The target is a 3'-5' exonuclease from Dyella, possibly a single domain of the full protein. The binding site is a largely nonpolar helical surface bordered by loops that carry charged side chains.

Target sequence: MFIIIDTETLATSPNAVVLSIGAIAFSLESGVEPIKFYSKINLREQDCRTIDPDVVTCWMRRAQEDEHATDVFEGLREPVGSALQRLSTYMSAYLAPDGEVWGDGLGCIAVKTLYEEFGMAAPWRNGQLRCVRTLRNLVMQLDIEVNVTHDVSSYPALDDAEWNARFILAARKSLHQRRFGHRIAL

The starting design is a 65-residue helical minibinder: MSLFSKEDFRDLVKLSKDDDTLKAIIYFYALRMAKQNKVKDPVKAAKKAIKDPKLVKRILKEAKK

Computed backbone of the complex, before any changes:
């Protein structure tokens, strides 16, 4: 299985305050159900991290357009160390030694710096990292149309991770078909 | 509609390192309060609230409780 990680943050820098961590373990094989991870983490333990007021303003605008966009700001949070240990256990169970870890923008970087601040190693090698934005830009430059649904729920980081997982699967299928001129049904 | 957790607001205020960040967080909180109280124009109410220094001080004092 391959894993995609997405976060909800209050800045666009590597040391952004992290509100939540979402992950999806997914397969390129059809019929394999994704395995999800989600955690909302304590803010009071992140006093060395950054809040960007422009990002806070973006969250506020989202709240005016979609009431569920800010559900990450309600309910209980878990200690950061506990969340990172749970994520490491999840990654150990579902990330193959030669598997891929996909991020969109800062997702993997923000989580990695969070591990380091808590004296822990991120549960992946740097060589396993892949970037969804690089794939989106490549697909767009090749004029390959990929249309996937972005379902919205109370877990936006998990919704974003699922949307990116669907995109990766669809993009890989379209690239495979383009190579073989649509004659392959695999 | 969900409310901003009081704990989240308190923590975000403590994490704010400059005036622009603090103002943005107070505005976000004021907007959520106005929407919870079903104010007719919650954006206008929140904008008015963040321009009133006495109200801002009272909001921050409540967050410390």
């Amino acid at each position: 299985m391959f894993i995609i990680i997405d976060t909800e943050t209050l800045a666009t820098s590597p040391n952004a305050v992290v509100l939540s961590i979402g992950a999806i373990a997914f397969s390129l094989e059809s019929g394999v159900e994704p395995i999800k991870f989600y955690s909302k983490i304590n803010l009071r333990e992140q006093d060395c991290r950054t809040i960007d007021p422009d990002v806070v303003t973006c969250w506020m605008r989202r709240a005016q357009e979609d009431e569920h966009a800010t559900d990450v700001f309600e309910g209980l949070r878990e200690p950061v160390g506990s969340a990172l240990q749970r994520l490491s256990t999840y990654m150990s169970a579902y990330l193959a030694p030669d598997g891929e870890v996909w991020g969109d923008g800062l997702g993997c970087i923000a989580v990695k710096t969070l591990y380091e601040e808590f004296g822990m190693a991120a549960p992946w090698r740097n060589g396993q990292l892949r970037c969804v934005r690089t794939l989106r830009n490549l697909v767009m430059q090749l004029d390959i149309e990929v249309n996937v649904t972005h379902d919205v729920s109370s877990y936006p980081a998990l919704d974003d991770a699922e949307w990116n997982a669907r995109f990766i699967l669809a993009a890989r299928k379209s690239l495979h078909q383009r190579r073989f001129g649509h004659r392959i049904a695999l | 509609m969900s409310l901003f957790s009081k704990e989240d607001f308190r923590d975000l205020v403590k994490l704010s390192k400059d005036d622009d960040t603090l103002k943005a967080i107070i505005y976000f909180y004021a907007l959520r309060m106005a929407k919870q109280n079903k104010v007719k124009d919650p954006v206008k109410a929140a904008k008015k609230a963040i321009k009133d220094p006495k109200l801002v001080k009272r909001i921050l004092k409540e967050a410390k409780k």

Nothing here was measured; all structures and binding effects are computational predictions. Each mutant is compared with the baseline, meaning the best design so far, and every replacement is in the binder.

True or false: L31Y would cost the binder some of its predicted binding. False; it gains binding in the model and becomes the baseline. In the binder's second helix, L31 touches target M60, while the longer tyrosine also reaches target Q64. A ring with a polar tip plausibly suits this mixed surface. Elsewhere, binder L3 gains a backbone hydrogen bond to target E74, and binder K35 loses its bond to the backbone of target A63.

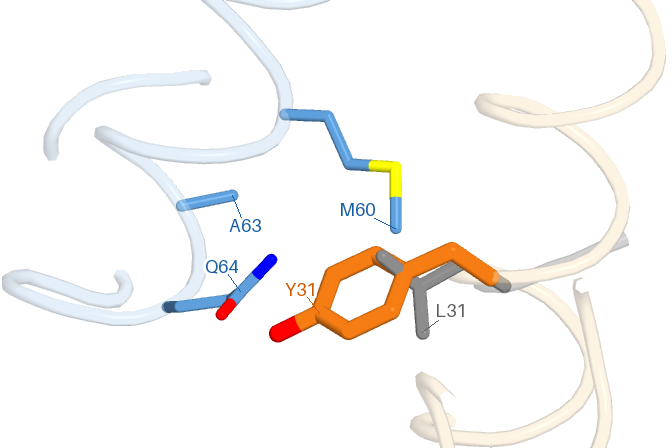
L31Y beside target M60, A63 and Q64, with the old side chain gray, the new one orange and target residues blue. In every panel, a dashed line is a polar contact in that particular model; only those that persist from model to model count as bonds in the text.

In the model, does Y27M/I59T tighten or loosen the complex? It tightens the predicted complex, and both replacements are carried forward. Methionine keeps the tyrosine's contact with target M60, and its flexibility may allow a closer fit. Position 59, in the fourth helix, makes no lasting target contact with either side chain. Binder D8 and D20 also pick up contact with target R77 and P53, respectively. Neither replacement can be credited alone.

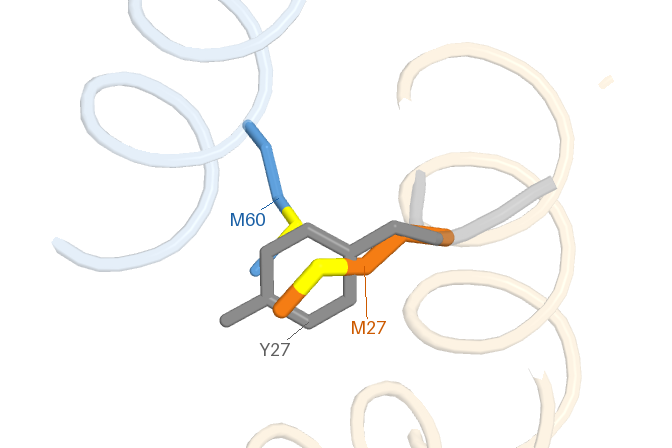
Y27M beside target M60.

Does predicted binding survive M1L intact? Yes, it is about the same, so the baseline stays. Neither side chain at the binder's N-terminus holds on to the target. A new hydrogen bond from binder R32 to the backbone of target T70 brings no evident benefit.

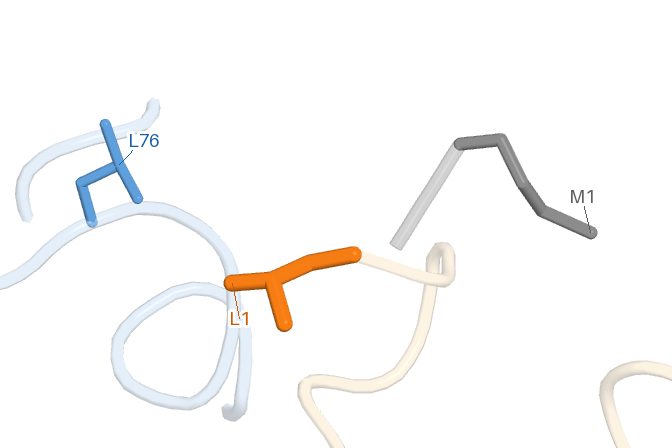
M1L near target L76, with the old binder laid onto the new pose.

Is predicted binding diminished in the M1F/T21Q/I25A/K35Q mutant? Yes, greatly, and it is discarded. The model finds no reliable way to place it on the target. M1 and K35 have no stable contacts to lose, whereas second-helix T21 and I25 rest against target I51 and V56. A longer polar group at 21 and a shorter side chain at 25 may spoil that nonpolar fit.

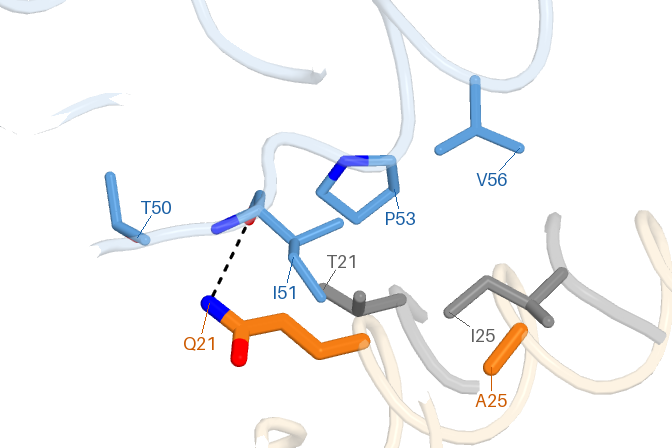
T21Q and I25A near target T50, I51, P53 and V56.

Does the K35R/Q36K mutant lose predicted affinity? No, computed affinity is roughly preserved, and the baseline is unchanged. Late in the second helix, R35 forms a salt bridge with target E67 that lysine lacks, while position 36 stays unengaged. Binder S2 loses touch with target E74. An added salt bridge need not improve a design, perhaps because exposed charges are already well solvated.

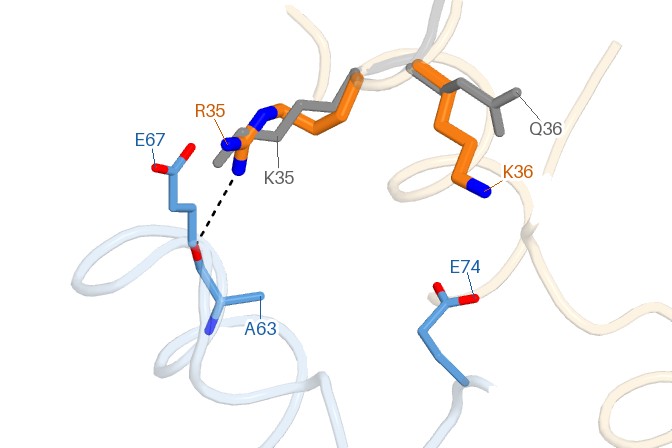
K35R and Q36K near target A63, E67 and E74.

True or false: E62A would cost the binder some predicted binding. False; modelled binding is retained at about the same level, and the baseline stands. This fourth-helix position lies away from the target, so removing its charge alters no contact.

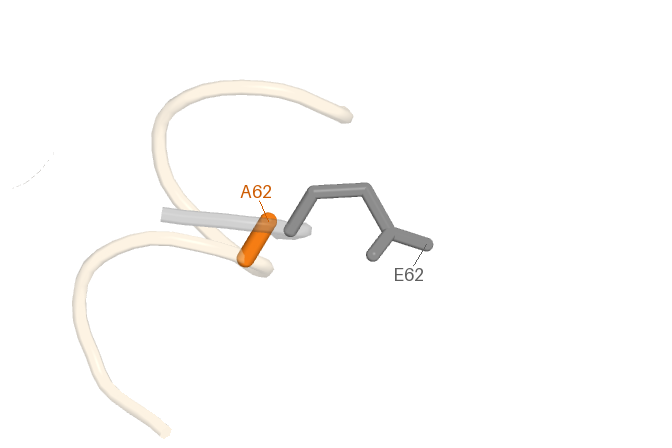
E62A, with no target residue close enough to be drawn.

Does L15N/F28Y tighten or loosen the modelled complex? It loosens it severely, and the mutant is dropped. No dependable binding arrangement emerges. In the baseline, first-helix L15 lies against target L43, D47 and I51, and second-helix F28 nestles among target V56, W59, M60, T70 and F73. Both replacements bring polar groups into largely nonpolar surroundings, where shedding water is probably costly. Either could be responsible.

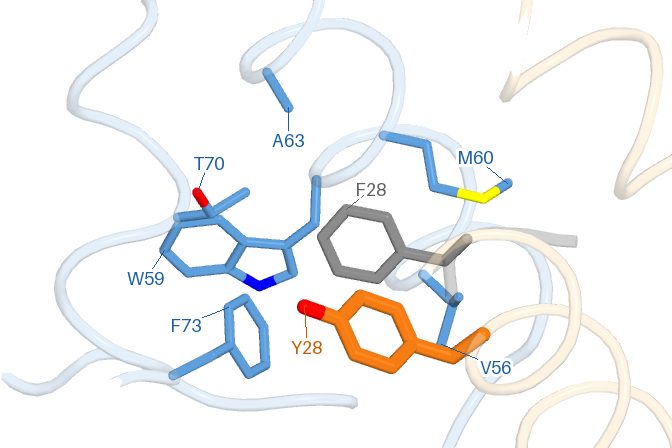
F28Y among target V56, W59, M60, A63, T70 and F73.

Does predicted binding survive K17M/F28P intact? No, it weakens sharply, and the baseline is kept. The model cannot dock this mutant convincingly. Methionine cannot reproduce a lysine side-chain hydrogen bond, and binder K17, in a loop, bonds to the backbone of target D47. Proline removes the ring from the nonpolar patch at 28 and probably distorts the helix too.

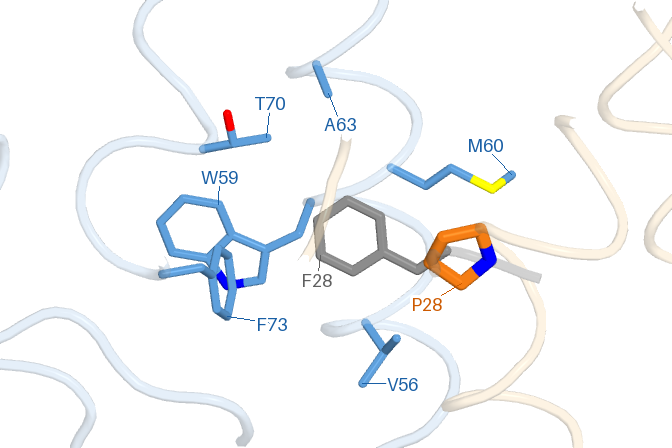
F28P among target V56, W59, M60, A63, T70 and F73.

Is predicted binding diminished in the D8A/F28L/Y29F/K35R mutant? No; it is enhanced in the model, and this becomes the baseline. L28 keeps the phenylalanine's contacts with target V56, W59, M60 and F73, giving up T70. Next door, F29 meets target F73, which the tyrosine did not steadily do. R35 hydrogen-bonds to the backbone of target A63 and leans on target E67. First-helix A8 surrenders the salt bridge with target R77 and only grazes target L43 and F73.

Elsewhere, binder L12 adds target L10 and F73, and binder Y31 adds target A63, while binder S2, F4 and S5 release target E74 and F73. Nonpolar repacking around target F73 may explain the gain, although no replacement is isolated.

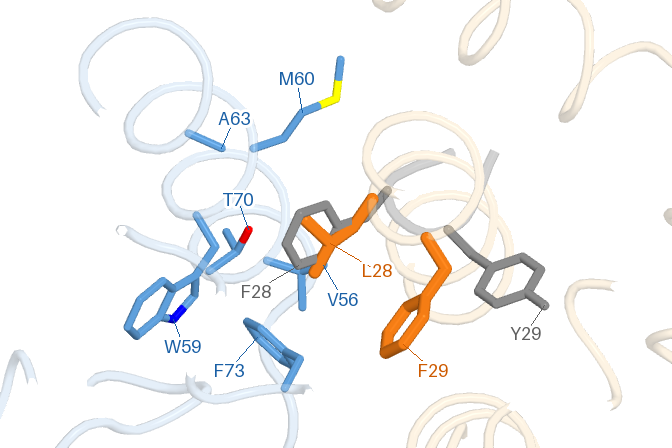
F28L and Y29F near target V56, W59, M60, A63, T70 and F73.

Does the L12T/Y31W mutant lose predicted affinity? Yes, a great deal, so it is set aside. Its position on the target becomes uncertain. First-helix L12 covers target L10, L43 and F73, a greasy cluster that small, polar threonine would probably fill poorly. Tryptophan may also be too bulky where Y31 meets target M60, A63 and Q64.

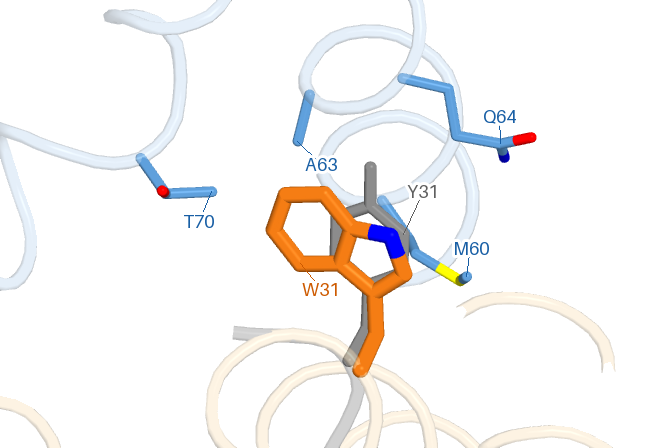
Y31W near target M60, A63, Q64 and T70.

True or false: K6Y/D20K would cost the binder some predicted binding. False; it gains binding in the model, and the pair joins the baseline. Early in the second helix, K20 keeps the contact with target P53 and adds a salt bridge to target D54, a neighbour that should prefer lysine to aspartate. In the N-terminal loop, Y6 trades lysine's salt bridge with target E74 for packing against it. The charge reversal is an appealing explanation, but is not tested alone.

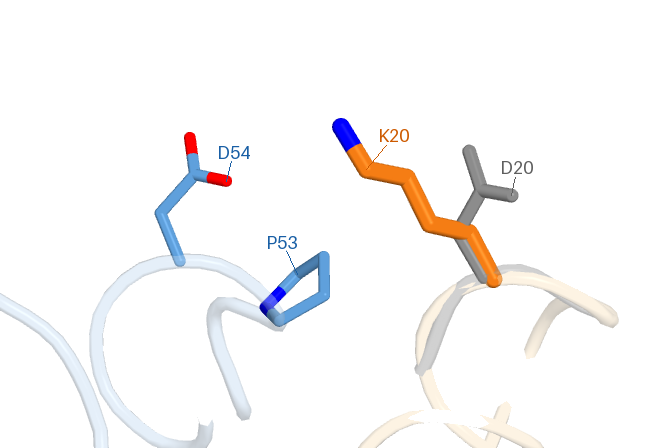
D20K beside target P53 and D54.

Does K14L/I25K tighten or loosen the modelled complex? It loosens it greatly, and neither replacement is kept. The model settles on no trustworthy complex. First-helix K14 sits near the like charge of target R44, so removing it might seem helpful. I25, however, brushes target I51 and V56, and a charge in that nonpolar setting may upset the interface or the binder's own fold.

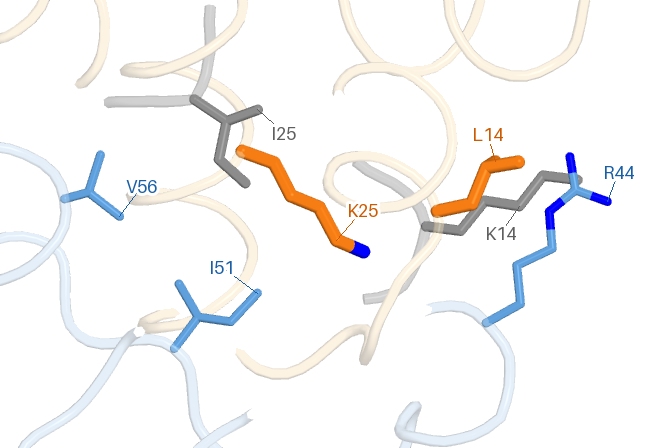
I25K and K14L near target R44, I51 and V56.

Does predicted binding survive Y31I/R32N intact? No, it weakens, and the baseline remains. I31 still touches target A63 and Q64 but loses M60. N32 hydrogen-bonds to target T70 and E74, yet lacks arginine's salt bridges to target D71 and E74 and its bond to the T70 backbone. Other contacts shift both ways, with binder T21, for example, leaving target I51. Lost reach and charge probably both matter.

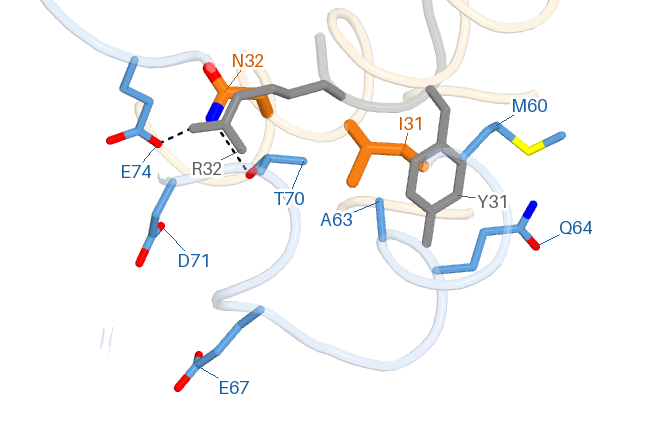
R32N and Y31I near target M60, A63, Q64, E67, T70, D71 and E74.

Is predicted binding diminished in the I25S/L28I mutant? Yes, drastically, and it is not retained. No convincing docked structure results. Serine removes nonpolar bulk near target I51 and V56. Isoleucine matches leucine in size, but branches closer to the backbone and may fit poorly against target V56, W59, M60 and F73. Their separate effects are unknown.

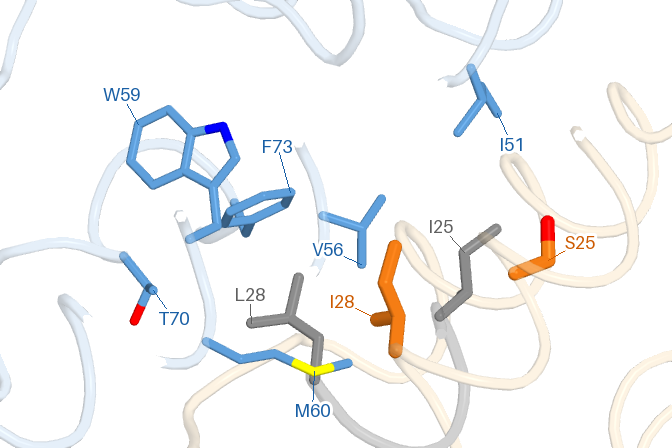
L28I and I25S near target I51, V56, W59, M60, T70 and F73.

Does the A8V/L12I/K14A/F29L mutant lose predicted affinity? Yes, by a wide margin, leaving the baseline in place. V8 contacts target F73, I12 keeps leucine's partners, and A14 removes the like charge beside target R44. However, L29 no longer reaches target F73, binder Y6 and Q36 lose target E74, and binder L15 loses target Q46. These changes hardly explain so large a drop; beta-branched valine and isoleucine may also destabilize the first helix.

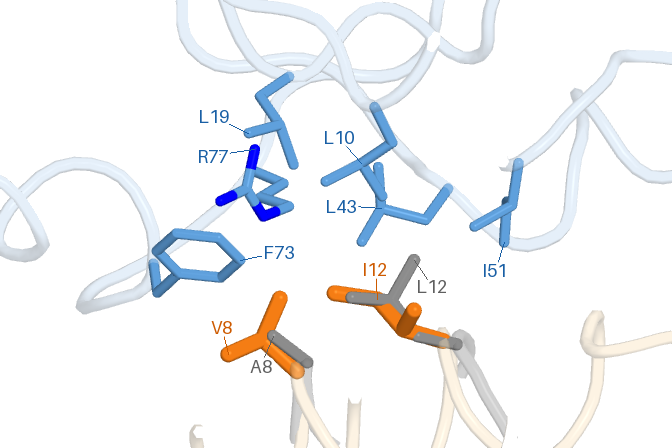
L12I and A8V near target L10, L19, L43, I51, F73 and R77.

True or false: K17R/M27V/L28G/Q36D would cost the binder some predicted binding. True, much of it is lost in the model, and the mutant is passed over. R17 preserves the bond to the backbone of target D47, but V27 loses target M60, and G28 merely skims M60, vacating the nonpolar patch. D36 forfeits a hydrogen bond to target E74, whose charge it shares. Binder F29 also leaves target F73. Hollowing out the central interface is the likeliest cause.

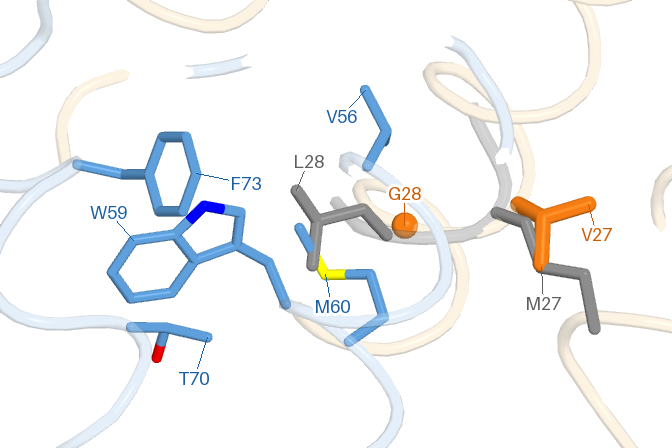
L28G and M27V near target V56, W59, M60, T70 and F73.

Does D11E/L15R/L28E/Y31W tighten or loosen the modelled complex? It loosens it substantially, and the baseline is retained. The binder has no reliable placement. Glutamate could in principle preserve binder D11's salt bridge with target R44. But R15 and E28 put charges where leucines cover target I51 and the patch around target W59, probably a heavy penalty, and W31 again adds bulk beside target M60.

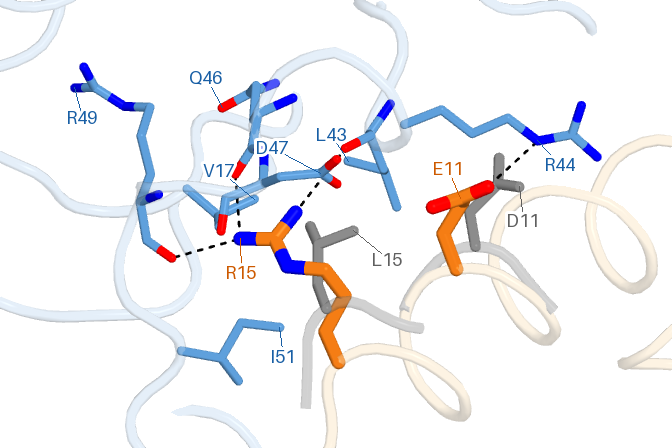
L15R and D11E near target V17, L43, R44, Q46, D47, R49 and I51.

The best design overall carries K6Y/D8A/D20K/Y27M/F28L/Y29F/L31Y/K35R/I59T. It is predicted to bind far better than the start, with a confidently modelled interface.

Final sequence: MSLFSYEAFRDLVKLSKDDKTLKAIIMLFAYRMARQNKVKDPVKAAKKAIKDPKLVKRTLKEAKK

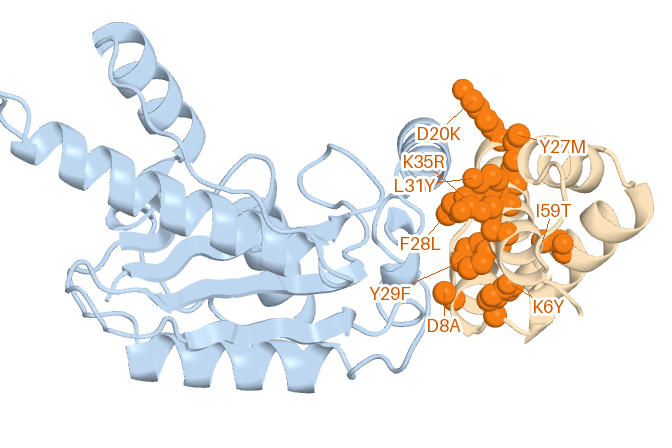
The final complex, with the target pale blue, the binder pale orange and side chains that differ from the start as orange spheres.

The predictions favor a nonpolar centre. Binder position 28 takes leucine or phenylalanine against target V56, W59, M60 and F73, supported by L12 and F29 at target F73, L15 and T21 at target I51, and M27 at target M60. Tyrosine at 31, spanning target M60 to Q64, is the only gain traced to a single replacement.

Around the rim, the predictions favor complementary charges: binder D11 with target R44, K20 with target D54, R32 with target D71 and E74, and R35 with target E67, though that last pairing brings no clear gain when first introduced. Binder positions 1 and 62 tolerate the single changes tried.

They disfavor polar or charged residues at binder positions 12, 15, 25 and 28, shrinking I25, proline, glycine or isoleucine at 28, and tryptophan at 31. All these warnings come from combined replacements, so each individual cause remains an inference.